# Reshaping a minibinder against a bacteriophage protein

The target was a bacteriophage protein: MSCDKKRLAFVYLFEYKYMQSDEKPLFWVGSSKKDLCALPAEVRQFFGHALDVAQRGSHHQAAKVLRSFGGAGVLEIVEDDAAGTYRAVYTVRYREAVFVLHCFQKKSKCGIATPSEEMDIVRSRLKVVEILAKELRSGKTYH

The starting design was a 64-residue minibinder: SAVRLFLQIAMQSDDNDPILQEFREAVYRVIQRYADEGGSREDLERQVRELIREFFARAEAAAQ

Predicted starting complex, target first:
Amino acid sequence: MSCDKKRLAFVYLFEYKYMQSDEKPLFWVGSSKKDLCALPAEVRQFFGHALDVAQRGSHHQAAKVLRSFGGAGVLEIVEDDAAGTYRAVYTVRYREAVFVLHCFQKKSKCGIATPSEEMDIVRSRLKVVEILAKELRSGKTYH
Amino acid sequence: SAVRLFLQIAMQSDDNDPILQEFREAVYRVIQRYADEGGSREDLERQVRELIREFFARAEAAAQ
């Protein structure tokens, strides 16, 4: 009884909160939140700001579209720090949420495109995003 | 669907709850495996439903 009531309240508060807001929720895919939290403080603050801008339906001035993902609306933002160059990859095409796909440090060799290993992680996590986004859209069309 | 209910729970703003964090990670791994390896949607739903049941049981126990 009380577990079912807590479960219903949990769901109701979530729907009420996001129906009352013009801000998209943020969903951290895989280990992306842990990875971002492990970055230097100033880098974390910069990426956090860029994600907040995306949640409000805008795009950060420095964000670039990753063309290799076609029409998926996948953005990358880059920030330099004393210890290196850091990247965050996230989506903005889904009305339902901003999905944070991957946060990582670029290897120090300059001029090299993002390593294929990091892009494979992004591709793998996009498969999960497609499943999750379909579920969110189905809920919105529920009678 | 159990995946939809998971999403509604997982998008809560309270990221400081370790029971919620462990739950998100457990469900993510099940969904990632389904996305990578395939399998029946029924099996995915069953696994996620069980994790949701365990989450609410743990959350209730912690509140007592």
């Amino acid at each position: 009884m009380s577990c079912d009531k807590k479960r219903l309240a949990f769901v109701y508060l979530f729907e009420y909160k996001y129906m009352q807001s013009d801000e998209k929720p943020l969903f951290w895919v895989g280990s992306s939140k842990k990875d971002l939290c492990a970055l230097p403080a100033e880098v974390r603050q910069f990426f956090g700001h860029a994600l907040d801008v995306a949640q409000r339906g805008s795009h950060h001035q420095a964000a670039k579209v990753l063309r290799s993902f076609g029409g998926a609306g996948v953005l990358e933002i880059v920030e330099d720090d004393a210890a290196g160059t850091y990247r965050a990859v996230y989506t903005v095409r889904y009305r339902e949420a901003v999905f944070v796909l991957h946060c990582f440090q670029k290897k120090s060799k300059c001029g090299i495109a993002t390593p294929s290993e990091e892009m494979d992680i992004v591709r793998s996590r996009l498969k999960v995003v497609e499943i999750l986004a379909k579920e969110l859209r189905s809920g919105k069309t529920y009678h | 669907s159990a995946v939809r209910l998971f999403l509604q729970i997982a998008m809560q703003s309270d990221d400081n709850d370790p029971i919620l964090q462990e739950f998100r990670e457990a469900v993510y791994r099940v969904i990632q495996r389904y996305a990578d390896e395939g399998g029946s949607r029924e099996d995915l739903e069953r696994q996620v439903r069980e994790l949701i049941r365990e989450f609410f049981a743990r959350a209730e126990a912690a509140a007592q």

All structures and outcomes here were computed, so each verdict reflects a predicted interface and not a measured affinity.

## Design 1: V3I, R4F, F23L, R29E

In binder helix 1, Val3 rested against target Glu135 and Arg4 against target Gly139. Phe23 and Arg29, in helix 2, made no lasting contact.

Predicted binding was stronger, and this became the working design. Ile3 stayed on target Glu135, Phe4 covered target Leu136 as well as Gly139, and binder Met11 reached target Tyr18. A ring plausibly suited that leucine better than a charged side chain, though no change was isolated.

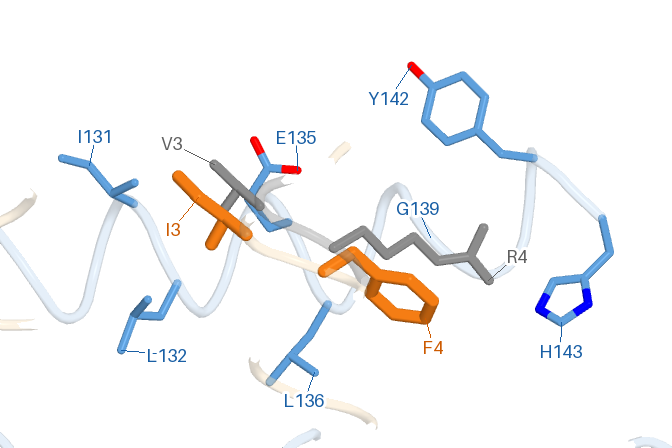
R4F and V3I near target Glu135, Leu136 and Gly139, with old side chains gray, new ones orange and target residues blue. In every panel, a dashed line is a polar contact in that particular model; the text follows the consensus of the predictions, so the two can differ.

## Design 2: L7N, Q8M, M11I, Y28W

The binder's Leu7, Gln8 and Met11 shared a hydrophobic target patch including Phe14, Phe27, Leu132 and Leu136. Tyr28, in helix 2, lay across target Val29, Gly30 and Val128 and hydrogen-bonded to the backbone of target Trp28.

By the model, this design was far less likely to bind, and it had no reliable pose. A polar asparagine among nonpolar residues was one suspect, and the bulkier tryptophan another.

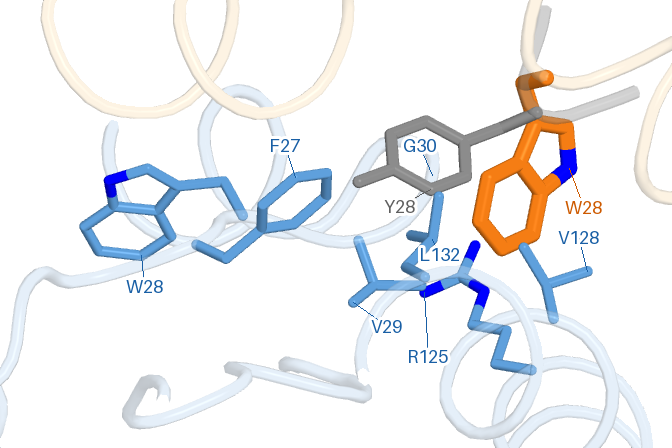
Y28W beside target Trp28, Val29, Gly30 and Val128.

## Design 3: F4A, L5F, M11E, L20F

Binder Phe4 touched target Leu136 and Gly139, while Met11 nestled among target Phe14, Tyr18, Pro25 and Phe27. The binder's Leu5 and Leu20 had no consistent partners.

These changes were predicted to diminish binding greatly, leaving the binder's placement uncertain. Burying glutamate among aromatic rings would probably be costly, as would shrinking Phe4.

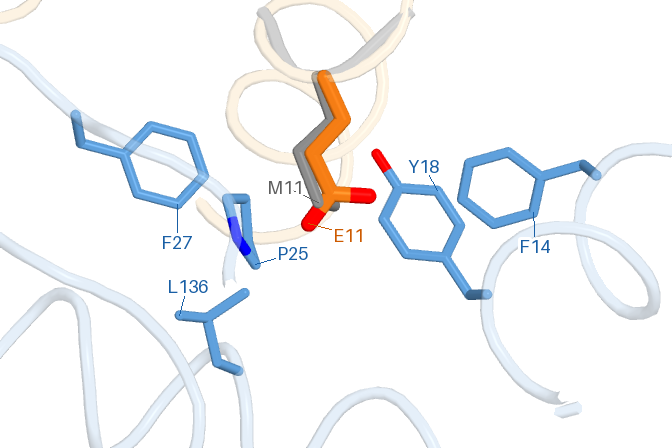
M11E laid onto the earlier pose, among target Phe14, Tyr18, Pro25 and Phe27.

## Design 4: F4D, L7A, R24K, Y34I

The binder's Phe4 and Leu7 both leaned on target Leu136. In helix 2, Arg24 grazed target Trp28 and Lys33, and Tyr34 met target Ile131.

Predicted binding was much weaker, and no dependable complex emerged. Aspartate and alanine may have left helix 1 with too little nonpolar surface.

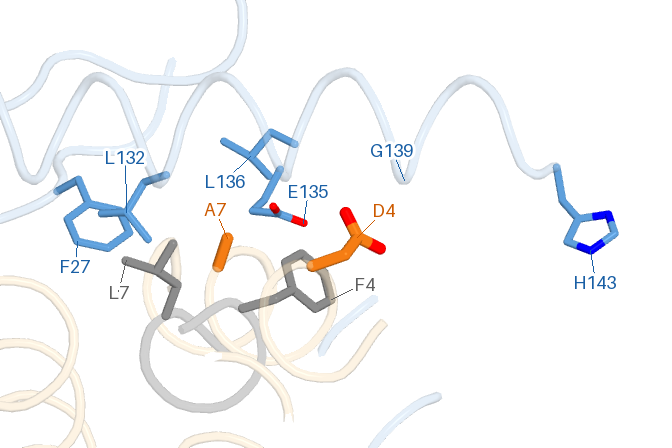
L7A and F4D near target Phe27, Leu132, Leu136 and Gly139.

## Design 5: I3W, Y28R, Q32E, R41M

Target Glu135 contacted binder Ile3 and formed a salt bridge with Arg41 of binder helix 3. The binder's Tyr28 and Gln32 both touched target Val128, and Gln32 hydrogen-bonded to target Ser124.

The model rated this design far less likely to bind and could not place it confidently. Putting charges beside a valine while removing a salt bridge offered a plausible explanation.

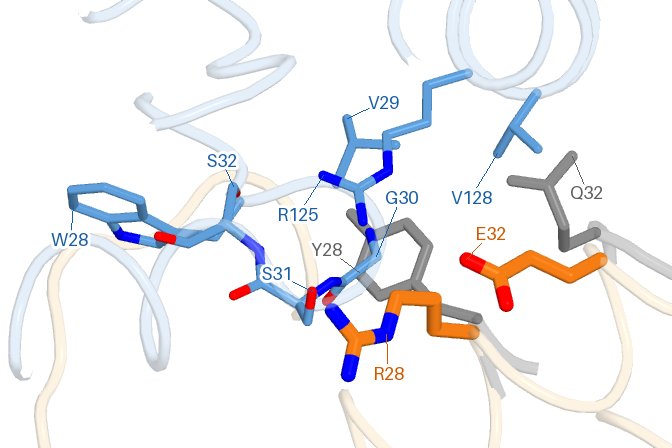
Y28R and Q32E superposed on the earlier pose, near target Val29, Gly30, Arg125 and Val128.

## Design 6: L7D, Q8V, I31E, A35D

Binder Leu7 sat against target Phe27, Leu132 and Leu136, and Gln8 against target Phe14. Along helix 2, Ile31 covered target Val128 and Ile131, and Ala35 touched target Lys127.

Predicted binding became far weaker, without a trustworthy pose. The carboxylates at binder positions 7 and 31 would presumably shed water against nonpolar residues for little return.

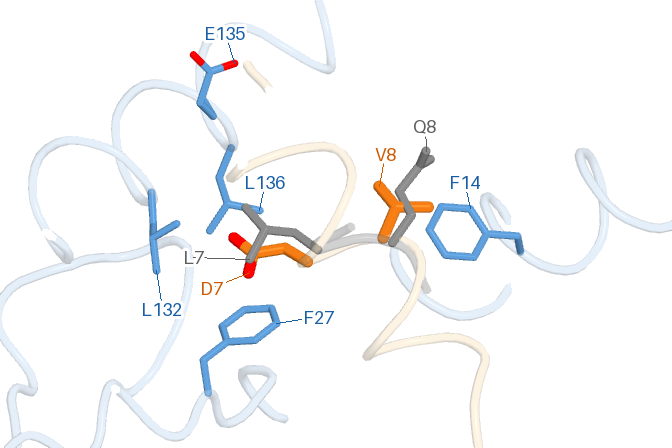
L7D and Q8V overlaid on the earlier pose, with target Phe14, Phe27, Leu132 and Leu136.

## Design 7: Q12M, D15P

Gln12, in binder helix 1, lay against target Phe10 and Phe14. Asp15, in the following loop, brushed target Trp28 and Lys33.

Predicted binding was essentially unchanged, and the working design stayed as it was. Met12 additionally reached target Leu13 and Lys17, while Pro15 only skimmed target Lys33. The wider contact brought no evident benefit in this pairing.

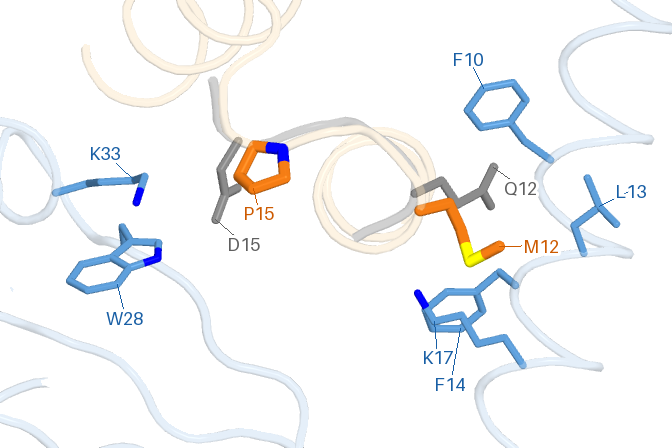
Q12M and D15P with target Phe10, Leu13, Phe14, Lys17 and Lys33.

## Design 8: N16L, I31M, A35L, R41H

Asn16, in the binder loop, just reached target Lys33. Binder Ile31 met target Val128 and Ile131, Ala35 met target Lys127, and Arg41 paired with target Glu135.

Together the changes were predicted to diminish binding sharply. No convincing pose formed, so crowding by the new helix 2 side chains and loss of the salt bridge remained guesses.

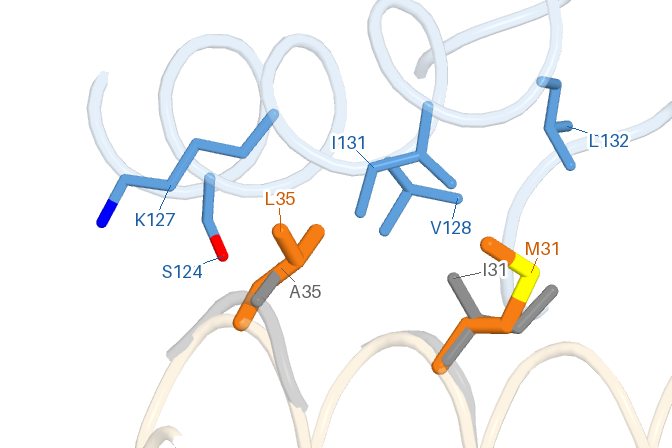
A35L and I31M placed on the earlier pose, beside target Lys127, Val128 and Ile131.

## Design 9: F4Y, Q8F, A10F, M11L

In binder helix 1, Phe4 covered target Leu136, Gln8 met target Phe14, Ala10 grazed target Phe27, and Met11 extended to target Tyr18.

Predicted binding was weaker. Yet Tyr4 gained a hydrogen bond to target Glu15, Phe8 added target Phe10, and binder Phe10 settled on target Phe27 and Trp28. Against that, Leu11 lost target Tyr18, and binder Arg24 came close to the like-charged target Lys33. Those costs may have outweighed the added contacts.

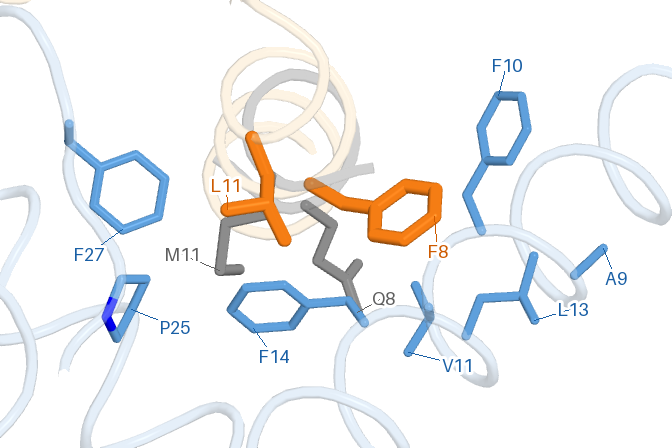
M11L and Q8F against target Phe10, Phe14, Pro25 and Phe27.

## Design 10: I3E, D15E

Binder Ile3 rested on target Glu135, and Asp15 lightly touched target Trp28 and Lys33.

The pair left the binder far less likely to bind, by the model, with its position unresolved. Repulsion between Glu3 and target Glu135 was the simplest reading, though the loop change could have contributed.

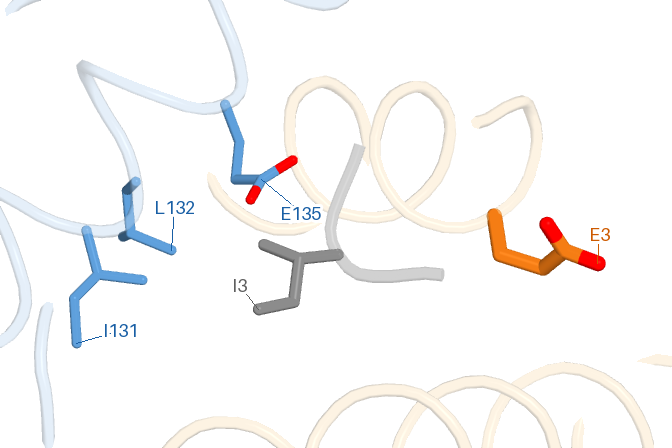
I3E laid over the earlier pose, near target Ile131, Leu132 and Glu135.

## Design 11: S1T, D15E, Y34H, A35K

The binder's terminal Ser1 hydrogen-bonded to target Glu135, and Asp15 lay near target Lys33. Binder Tyr34 and Ala35 contacted target Ile131 and Lys127, respectively.

Much weaker binding was predicted, with no settled pose. Lys35 might have repelled target Lys127. D15E also appeared in design 10, so this conservative change could not be assumed harmless.

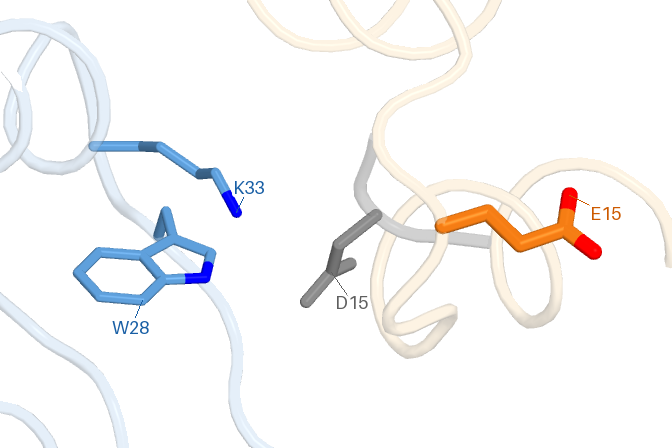
D15E superposed on the earlier pose, beside target Trp28 and Lys33.

## Design 12: R24V, R41Y

Binder Arg24 made glancing contact with target Trp28 and Lys33, while Arg41 held the salt bridge to target Glu135.

The changes were predicted to diminish binding severely. Tyr41 offered target Glu135 only a hydrogen bond, and Val24 found no stable partner. Binder Met11 also lost target Tyr18, and binder Tyr28 its bond to the target backbone. Giving up the charge pair probably hurt, but the valine may have too.

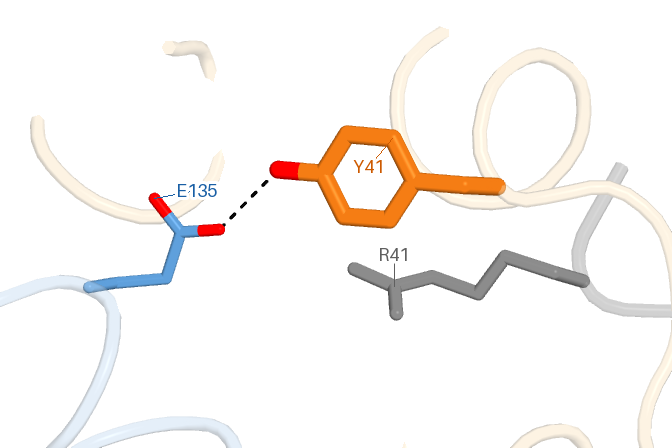
R41Y facing target Glu135.

## Design 13: Q12M, R24N

Binder Gln12 touched target Phe10 and Phe14, and Arg24 skirted target Trp28 and Lys33.

This pair was predicted to boost binding and entered the working design. Met12 lay along target Leu13, Phe14 and Lys17, while Asn24 made no persistent contact. Since Q12M had given no gain alongside D15P, removing a positive charge near target Lys33 may have mattered, alone or with the methionine's packing.

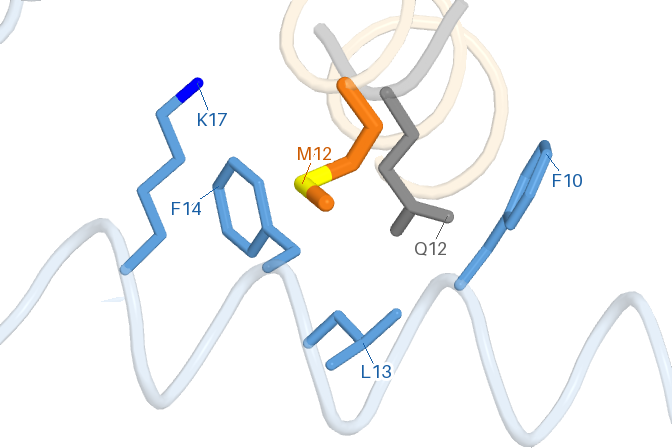
Q12M among target Phe10, Leu13, Phe14 and Lys17.

## Design 14: S1E, L5Y, Y28F, A63V

Binder Ser1 hydrogen-bonded to target Glu135, and Tyr28 to the backbone of target Trp28. Binder Leu5 touched target Arg7, and Ala63, in helix 3, brushed target Lys6.

The model judged the result less likely to bind. Both hydrogen bonds disappeared, and binder Phe28 lost its packing against target Trp28 and Leu132. Tyr5 added target Val11, while Val63 had no steady partner. The missing hydroxyl and the new acid near target Glu135 were both reasonable suspects.

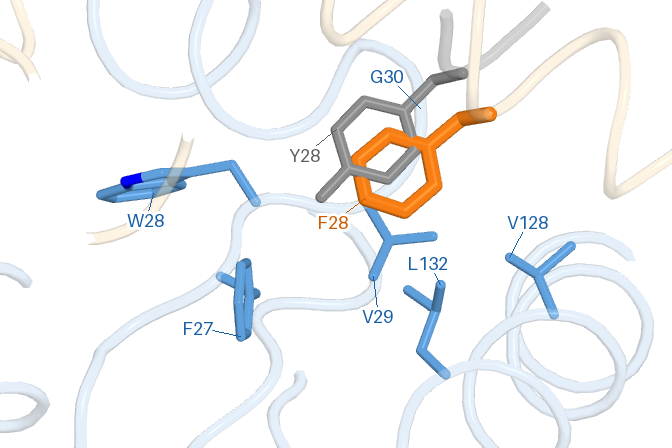
Y28F beside target Trp28, Val29, Gly30, Val128 and Leu132.

## Design 15: L7F, I9M

In binder helix 1, Leu7 fitted against target Phe27, Leu132 and Leu136, and Ile9 against target Phe10.

Predicted binding was far weaker. Phe7 kept those partners and added target Phe14 and Phe99, and Met9 stayed on target Phe10. However, binder Phe4 lost a contact with target Phe14, and binder Tyr28 came away from target Trp28. The larger ring may have shifted the whole binder.

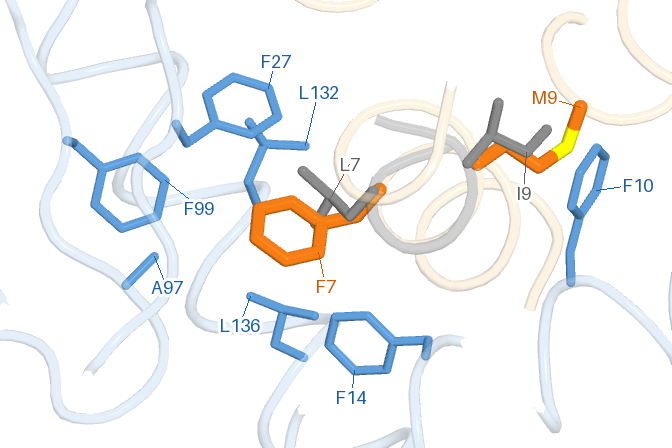
L7F and I9M with target Phe10, Phe14, Phe27, Phe99 and Leu132.

## Design 16: D15P, N16S, Q32L, L51H

Binder Asp15 grazed target Lys33, and Gln32 hydrogen-bonded to target Ser124 while touching target Val128. Neither Asn16 nor Leu51, in binder helix 3, made lasting contact.

By the model, this design was more likely to bind, and all four changes were carried forward. Pro15 packed against target Trp28 and Lys33, Ser16 brushed that lysine, and His51 stayed off the interface. Leu32 rested on target Ser124 and Val128 without the hydrogen bonds. Binder Asn24 took over from Tyr28 in bonding to the backbone of target Trp28. Better nonpolar packing may have helped, but the credit could not be divided.

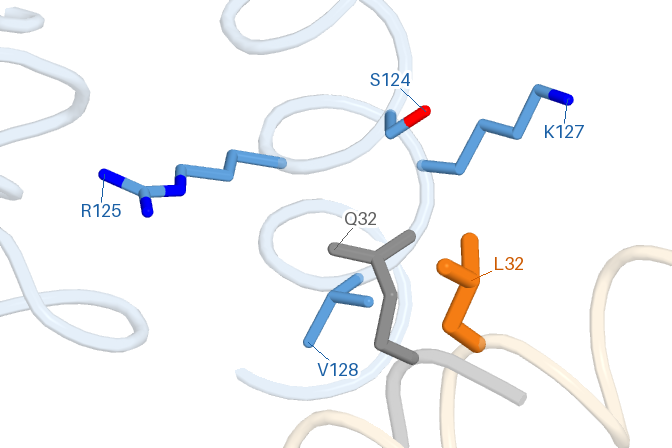
Q32L near target Ser124, Arg125, Lys127 and Val128.

## Design 17: N24V, E25D

In binder helix 2, Asn24 bonded to the backbone of target Trp28. Glu25 touched target Ser31 and formed a salt bridge with target Lys34.

These changes were predicted to diminish binding greatly. Neither new residue held a contact, and binder Pro15 and Leu32 slipped off target Trp28 and Ser124, respectively. Valine's side chain could not hydrogen-bond, and aspartate was probably too short to reach the lysine.

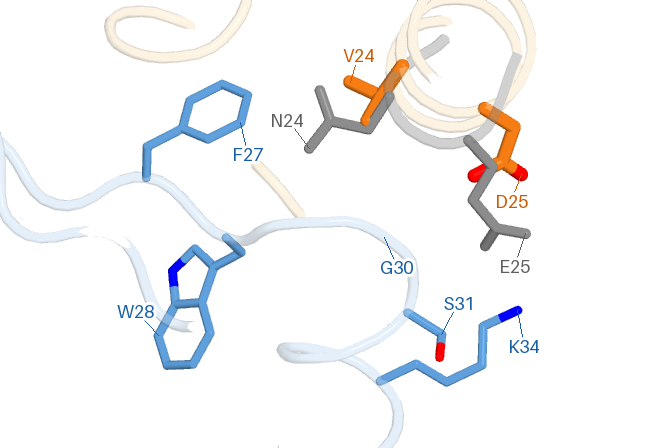
E25D and N24V near target Trp28, Ser31 and Lys34.

## The design carrying V3I, R4F, Q12M, D15P, N16S, F23L, R24N, R29E, Q32L and L51H

Design 16, which inherited the changes of designs 1 and 13, was the best overall: SAIFLFLQIAMMSDPSDPILQELNEAVYEVILRYADEGGSREDLERQVREHIREFFARAEAAAQ

Its interface was modelled with confidence, and its predicted binding was far stronger than that of the starting design.

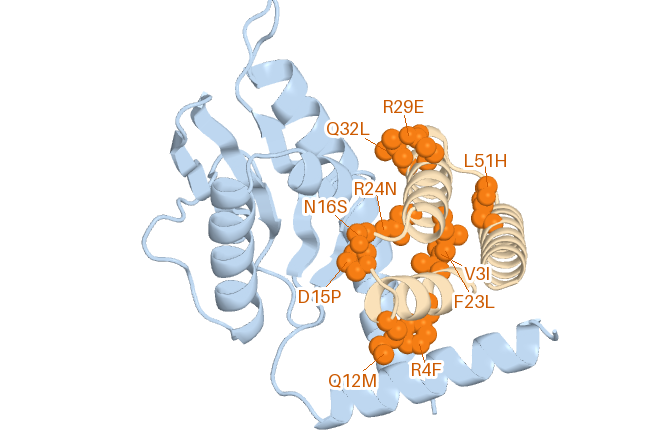
The whole final complex, with the target pale blue, the binder pale orange and side chains that differ from the start as orange spheres.

## What the predictions favored

On binder helix 1, the predictions favored nonpolar side chains of fitting size: Phe4, Leu7 and Met11 over the target patch around Phe14, Phe27, Leu132 and Leu136, with Met12 alongside. Every design that replaced Leu7 or Met11 fared worse, even with hydrophobic substitutes, although other changes always came along.

On helix 2, they favored Tyr28, Ile31, Leu32 and Tyr34 over target Val128 and Ile131, with the loop's Pro15 against target Trp28. Polar positions seemed to need the proper reach and partner. Binder Asn24 and Tyr28 ended up bonded to the target backbone at Trp28 and Arg125, respectively, while Glu25 paired with target Lys34 and Arg41 with target Glu135.

The predictions argued against charges on the hydrophobic faces, acids near target Glu135, and giving up either of those salt bridges. Extra bulk also deserved caution, since designs 9 and 15 gained contacts and still had weaker predicted binding.